# Mutating a nanobody at a helix and strand of cytidine deaminase

A valine on a strand of cytidine deaminase offers a binder two kinds of contact: a backbone that can pair through hydrogen bonds and a greasy side chain. Nearby lies a helix bearing leucine, alanine and threonine. The binder studied here is a 116-residue nanobody.

Target sequence: MAETEPAETASDEELLELARAARTGAYAPYSSFRVGAALGTADGRVFTGANVENASMPAGVCAERVAVPQAIMAGATELMVIAVAGDGDGPCLPCGICRQVLYEFSPALRVLATGVSGATAEFVLEHDLLPNAFGPADLR

Starting nanobody: EVKLVESGGGLVQPGGSLRLSCAASGSDFEVYIMGWYRQTPGKQRDLVADISPNGNTDYGDSVKGRFTISRDNTKNTVYLQMNSLKPEDTAVYYCYGIYSGGGIYWGQGTQVTVSS

Predicted complex (target, then binder):
Amino acid sequence: MAETEPAETASDEELLELARAARTGAYAPYSSFRVGAALGTADGRVFTGANVENASMPAGVCAERVAVPQAIMAGATELMVIAVAGDGDGPCLPCGICRQVLYEFSPALRVLATGVSGATAEFVLEHDLLPNAFGPADLR
Amino acid sequence: EVKLVESGGGLVQPGGSLRLSCAASGSDFEVYIMGWYRQTPGKQRDLVADISPNGNTDYGDSVKGRFTISRDNTKNTVYLQMNSLKPEDTAVYYCYGIYSGGGIYWGQGTQVTVSS
Repeated sequence: MAETEPAETASDEELLELARAARTGAYAPYSSFRVGAALGTADGRVFTGANVENASMPAGVCAERVAVPQAIMAGATELMVIAVAGDGDGPCLPCGICRQVLYEFSPALRVLATGVSGATAEFVLEHDLLPNAFGPADLR
Repeated sequence: EVKLVESGGGLVQPGGSLRLSCAASGSDFEVYIMGWYRQTPGKQRDLVADISPNGNTDYGDSVKGRFTISRDNTKNTVYLQMNSLKPEDTAVYYCYGIYSGGGIYWGQGTQVTVSS
């Protein structure tokens, strides 16, 4: 009976599969475009999110911004990798707001992006998606 | 812990039907995203269907209109009704479940063979 492996991080492929599945939790009546996210943390937990739209579009919440607060509130603050899956054919990249939210906690975060075709792309947040970002060090 | 046990696989002729079941042991089934993937040897897993706690569903393009996923939270079971089966549907079908903040859970798989 081995409870010895509870903190293992999910594989990249598992995270991509979970991000695709998380799209079913979306509320997207205005765009009809669902996005799911699966955030892996160092302790082996996976936090999922899906976009929740609002009639006042600035009040909408991206899938990543649903997943990250759950991890923080659960004390799983070491973010290792996030998979993001959209309803489009190709990789679904985080929007600029989500890049900044992710950067706050993990500049070196690996970002796995996919879509319905199964094509994937991998990025490092601070290198590929948000270079030269404003972060906590800039407020010291 | 959650354990998932699939059943209902087997051999069927093209055009036939099967119903897969996945029984979950453990608490909190109703908060899980549940679903099915399938795998043909040597290929990537293929999304078949999933269903969220709020009842929303998603289907792979190759099965839309032919397969229906459903769940019964009183029996801790998810079902996959497979109609109009084709030889291309031959695969091992895996049940999975997840809820946010937990792990991912997979069943051991059940073989579906559509012969001809």

All structures are predictions, and each change in binding is a computer model's judgement of them rather than a measurement. Residues are numbered sequentially along each chain, without an antibody scheme.

Initially, the nanobody's CDR3 runs along that valine, target Val46, while CDR2 meets target Thr24 and Arg34. Each mutant is made from, and compared with, the best design so far, called the template.

## S100V

Ser100 in CDR3 packs against target Thr48 and hydrogen-bonds to its backbone and to target Gln70. With valine here, predicted affinity is lower. No reliable pose emerges, probably because valine lacks the hydroxyl needed for such bonds.

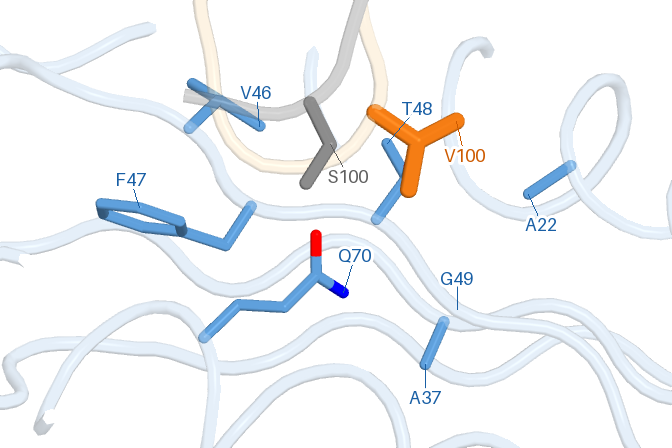
S100V overlaid on the template's pose near Thr48 and Gln70, with the old side chain gray, the new one orange and target residues blue. These views use one predicted model apiece and draw its polar contacts as dashes; a bond that most other predictions lack is treated as absent in the text.

## S52E, G101Y and G102V

Ser52 in CDR2 rests on target Thr24 and bonds to its backbone, while Gly101 and Gly102 in CDR3 pair with the backbone of target Val46. The mutant scores below the template. Its placement is uncertain; larger side chains may crowd either patch, but the mutations cannot be separated here.

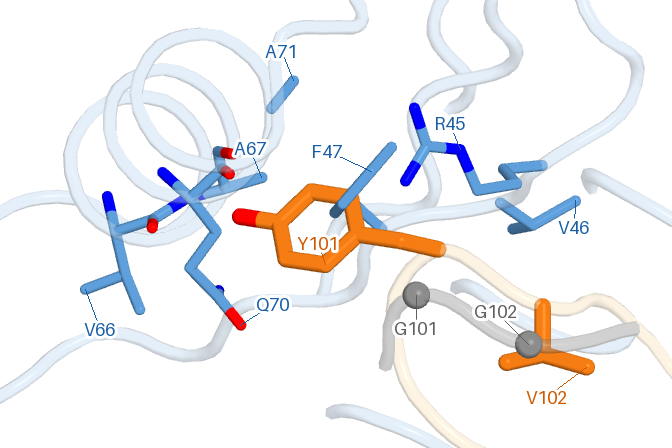
G101Y and G102V overlaid on the template's pose near target Val46 and Phe47.

## I33V, N56Y and Y99T

Ile33 in CDR1 packs against target Ala21, Asn56 in CDR2 bonds to the backbone of target Thr24, and Tyr99 in CDR3 only grazes Val46. Together these mutations are expected to hurt. The model finds no convincing pose. Loss of the asparagine's amide is one possible cause among several.

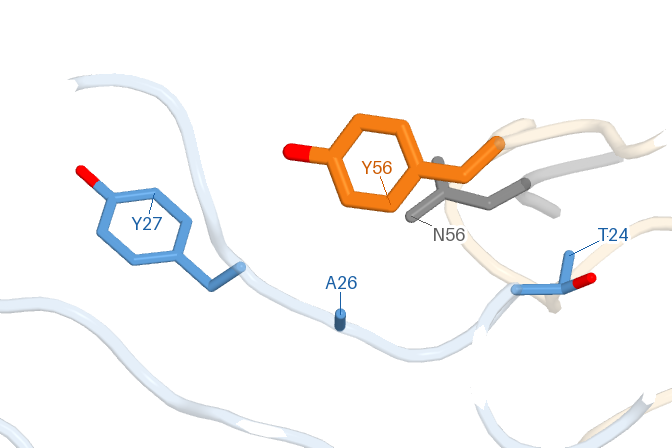
N56Y beside target Thr24, Ala26 and Tyr27.

## T57S, D58H and I104Y

In CDR2, Thr57 brushes target Thr24 and Arg34, and Asp58 forms salt bridges with target Arg23 and Arg34. Ile104 in CDR3 lies against target Glu14 and Leu18. This combination is predicted to weaken binding. No dependable interface remains, perhaps because histidine removes the negative charge facing the arginines, although the other mutations may contribute.

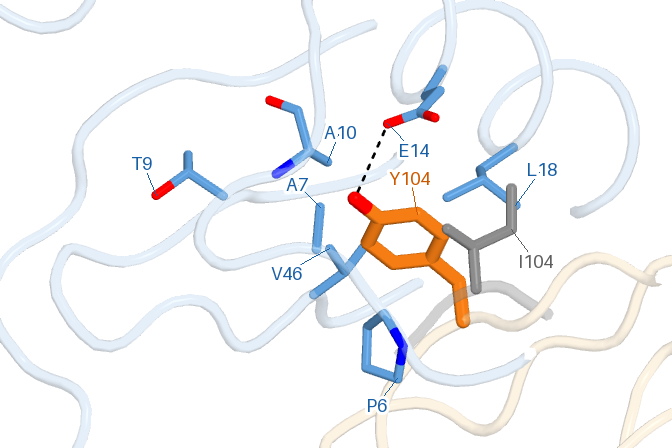
I104Y near target Ala10, Glu14, Leu18 and Val46.

## T57S, S100G and G102D

Thr57 has only marginal contact, whereas Ser100 bonds to target Thr48 and Gln70, and Gly102 to Val46. The mutant is inferior by the score and has no trustworthy pose. Removing the serine hydroxyl could account for this, though it is not tested alone here.

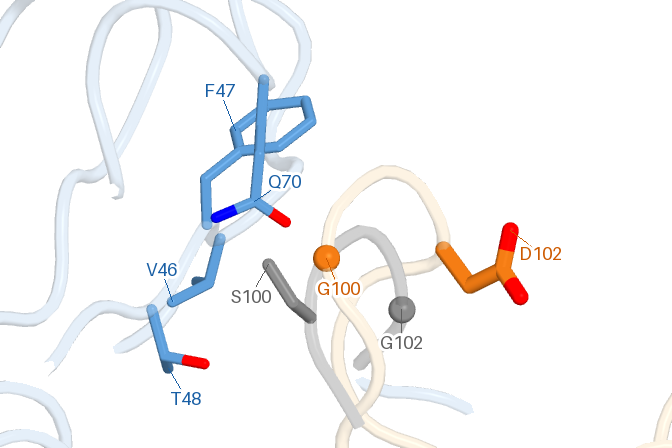
S100G and G102D near target Val46, Thr48 and Gln70.

## G102R

Gly102 contacts target Val46 through a backbone hydrogen bond. Arginine leaves predicted affinity about the same. The new residue hardly reaches Val46, suggesting that this bond is dispensable and that the position has room for a long side chain.

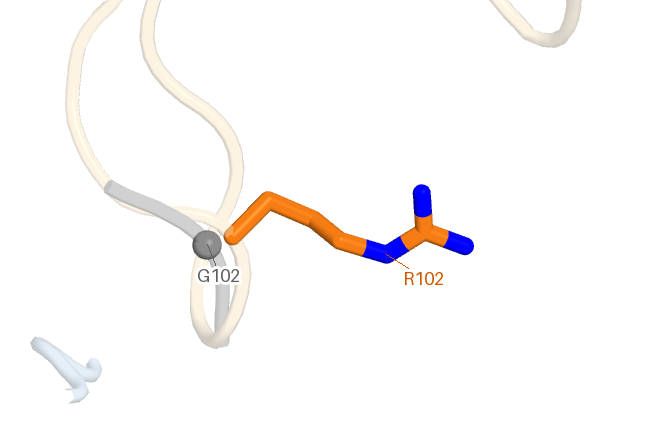
G102R, with no target residue close enough to be drawn.

## G101Y

Gly101 also pairs with the backbone of target Val46. Tyrosine is expected to hurt, and the mutant cannot be placed with confidence. The pairing may need glycine's small size or backbone freedom. This mutation alone could explain the earlier triple mutant that contains it.

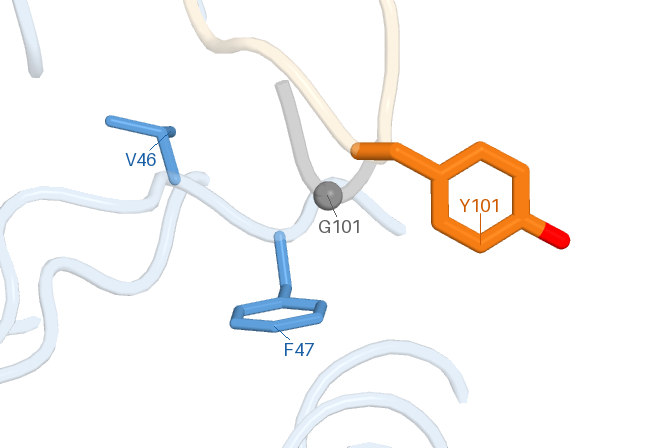
G101Y overlaid on the template's pose beside target Val46 and Phe47.

## S100A

Alanine keeps the small size of Ser100, which bonds to target Thr48 and Gln70, but omits its hydroxyl. The mutant scores below the template, again without a reliable pose. Since both alanine and valine fare poorly, hydrogen bonding probably matters more than size alone.

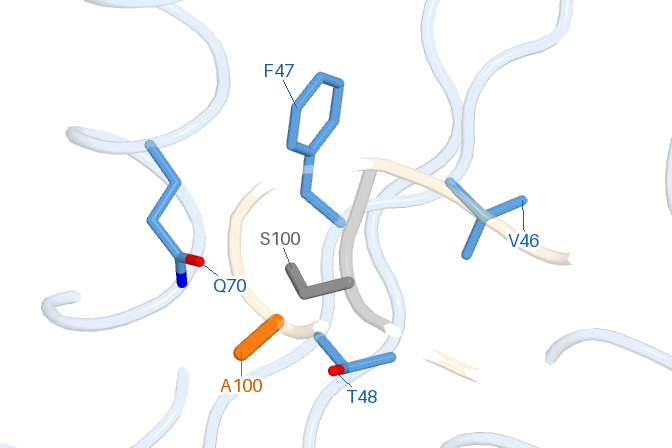
S100A near target Thr48 and Gln70.

## I104W

Ile104 packs against Glu14 and Leu18 on the target helix. With tryptophan, predicted affinity is much higher, and this mutant becomes the template.

Trp104 spreads over target Thr9, Ala10, Leu18 and Val46 and hydrogen-bonds to Glu14. Its broad indole ring probably covers a largely nonpolar surface that isoleucine only partly reaches. Elsewhere, binder Asn56 gains a bond to the backbone of target Ala26, and binder Ile98 reaches Thr48. Gly102 loses its bond to Val46, another sign that it is optional.

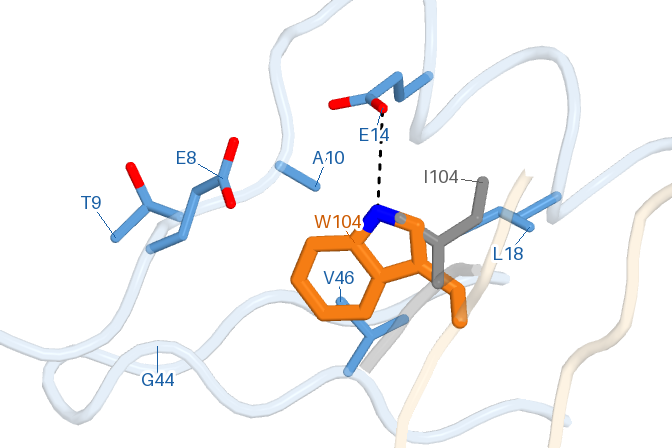
I104W among target Thr9, Ala10, Glu14, Leu18 and Val46.

## I98N

Ile98 in CDR3 now sits against target Leu18 and Thr48. Asparagine is predicted to weaken binding greatly. No credible pose is found, plausibly because a polar amide is a poor substitute for hydrocarbon between the helix and strand.

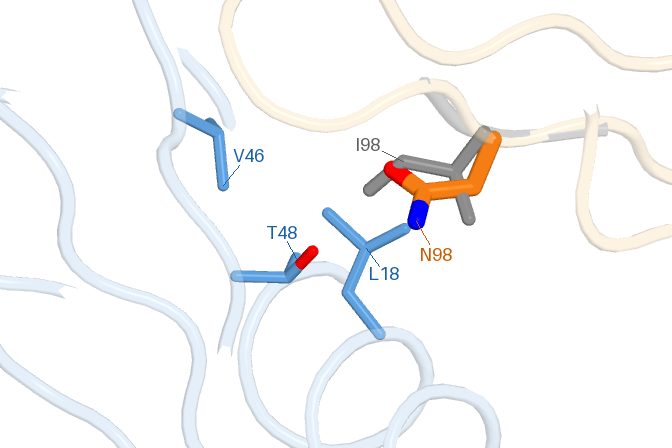
I98N near target Leu18, Val46 and Thr48.

## I33N, I98M and W104M

These mutations replace binder Ile33 on target Ala21, Ile98 on Leu18 and Thr48, and Trp104 on the patch around Ala10 and Val46. The mutant scores far below the template and has no settled pose. A polar amide and flexible methionines probably fit these nonpolar surfaces less well, but their individual effects are unknown.

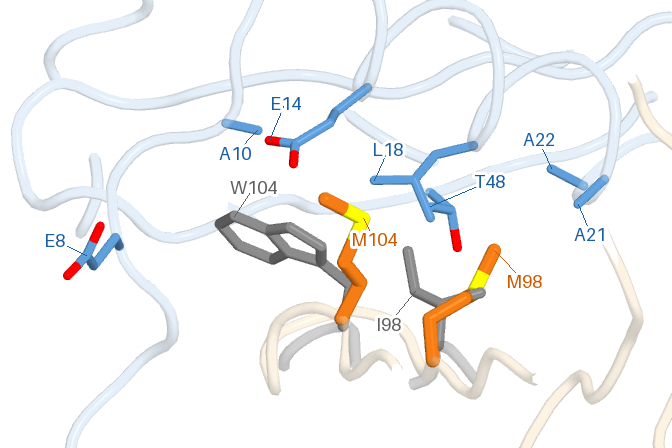
W104M and I98M near target Ala10, Leu18, Ala21 and Thr48.

## N54T, D58W and S100I

Asn54 in CDR2 skims target Thr24 and Gly25. Asp58 pairs with the target arginines, and Ser100 packs against Phe47 and Thr48 while bonding to Thr48 and Gln70. Predicted affinity is much lower, and the pose is uncertain. Losing the carboxylate and the hydroxyl together is a likely explanation.

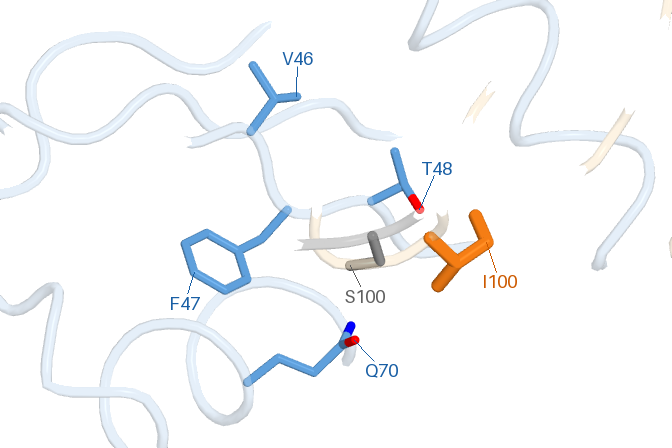
S100I overlaid on the template's pose near target Phe47, Thr48 and Gln70.

## Y96F

Tyr96, at the base of CDR3, packs against target Ala21. Removing its hydroxyl is expected to help, and the mutation joins Trp104 in the template.

Phe96 keeps the same contact, so the hydroxyl may have been an unsatisfied polar group beside a nonpolar surface. Binder Asp50 gains packing on target Thr24, but Ile33 loses Ala21, and Ser52 and Asn56 lose bonds to Thr24 and Ala26, respectively. These contacts do not clearly explain the gain.

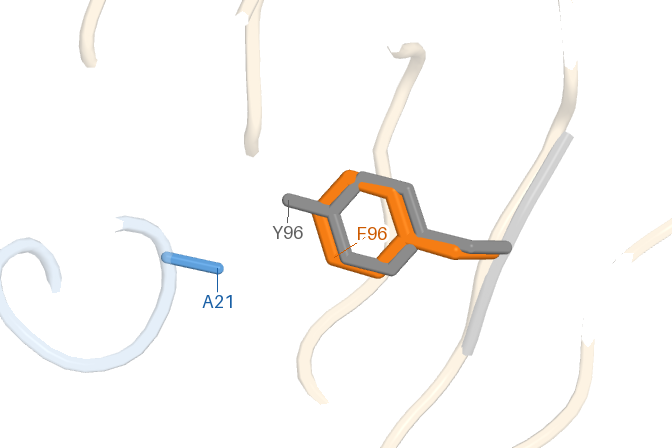
Y96F beside target Ala21.

## S52A, I98L and G102V

Ser52 now simply rests on target Thr24, Ile98 lies against Leu18 and Thr48, and Gly102 has no lasting contact. The mutant is superior by the score, and all three mutations are carried forward.

Ala52 and Leu98 keep their predecessors' partners, and Val102 stays clear of the target. Binder Asp50 gains a hydrogen bond to Thr24, Asn54 bonds to the backbone of Gly25, and Asn56 packs against Thr24. In the framework, Tyr37 and Leu47 lose contact with target Glu17 and Arg20, respectively. CDR2 may be seated more closely, though no single mutation can be credited.

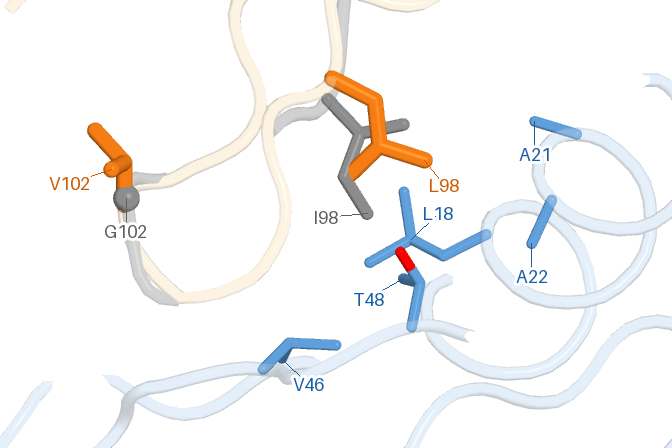
I98L and G102V with target Leu18, Ala21, Val46 and Thr48.

## W104R

In this template, Trp104 covers target Ala10, Leu18 and Val46. Arginine is predicted to weaken binding sharply. Arg104 packs against target Glu14 and forms a salt bridge with it, but gives up the nonpolar patch. The charge pair apparently cannot make up for the lost ring.

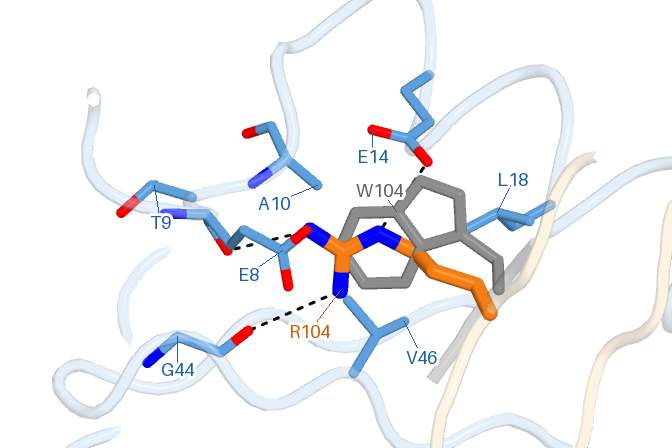
W104R near target Ala10, Glu14, Leu18 and Val46.

## The resulting design

The best design carries S52A, Y96F, I98L, G102V and I104W. It scores far above the starting nanobody, and its interface is predicted with confidence.

Final sequence: EVKLVESGGGLVQPGGSLRLSCAASGSDFEVYIMGWYRQTPGKQRDLVADIAPNGNTDYGDSVKGRFTISRDNTKNTVYLQMNSLKPEDTAVYYCFGLYSGVGWYWGQGTQVTVSS

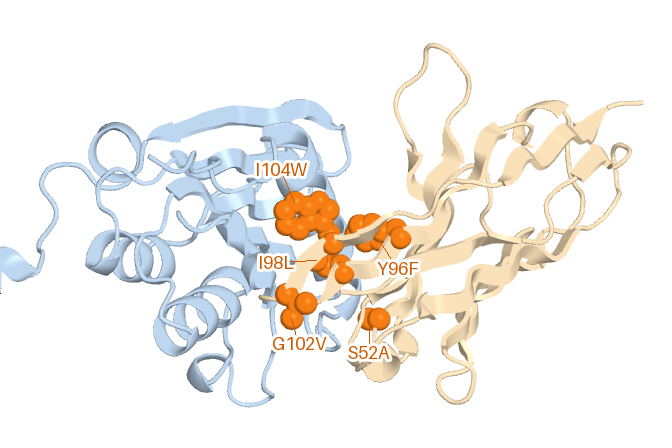
The final complex, with the target pale blue, the binder pale orange and side chains that differ from the start as orange spheres.

## What the target wants from a binder

The predictions favor nonpolar side chains around target Leu18: tryptophan at binder position 104, reaching Ala10 and Val46; leucine or isoleucine at 98, reaching Thr48; and phenylalanine at 96, reaching Ala21. Along the strand, they favor serine at 100 to bond with Thr48 and Gln70, and glycine at 101 to pair with Val46. Position 102 is comparatively tolerant.

Around target Thr24, the best design uses a small Ala52 and hydrogen bonds from Asp50, Asn54 and Asn56, with Asp58 facing target Arg34. Binder Ile33 rests on Ala21, and binder Arg45 pairs with target Glu17. These preferences are less certain because none is tested singly.

The predictions argue against removing the hydroxyl at 100, placing a bulky ring at 101, putting a polar amide at 98, or trading the tryptophan at 104 for a salt bridge.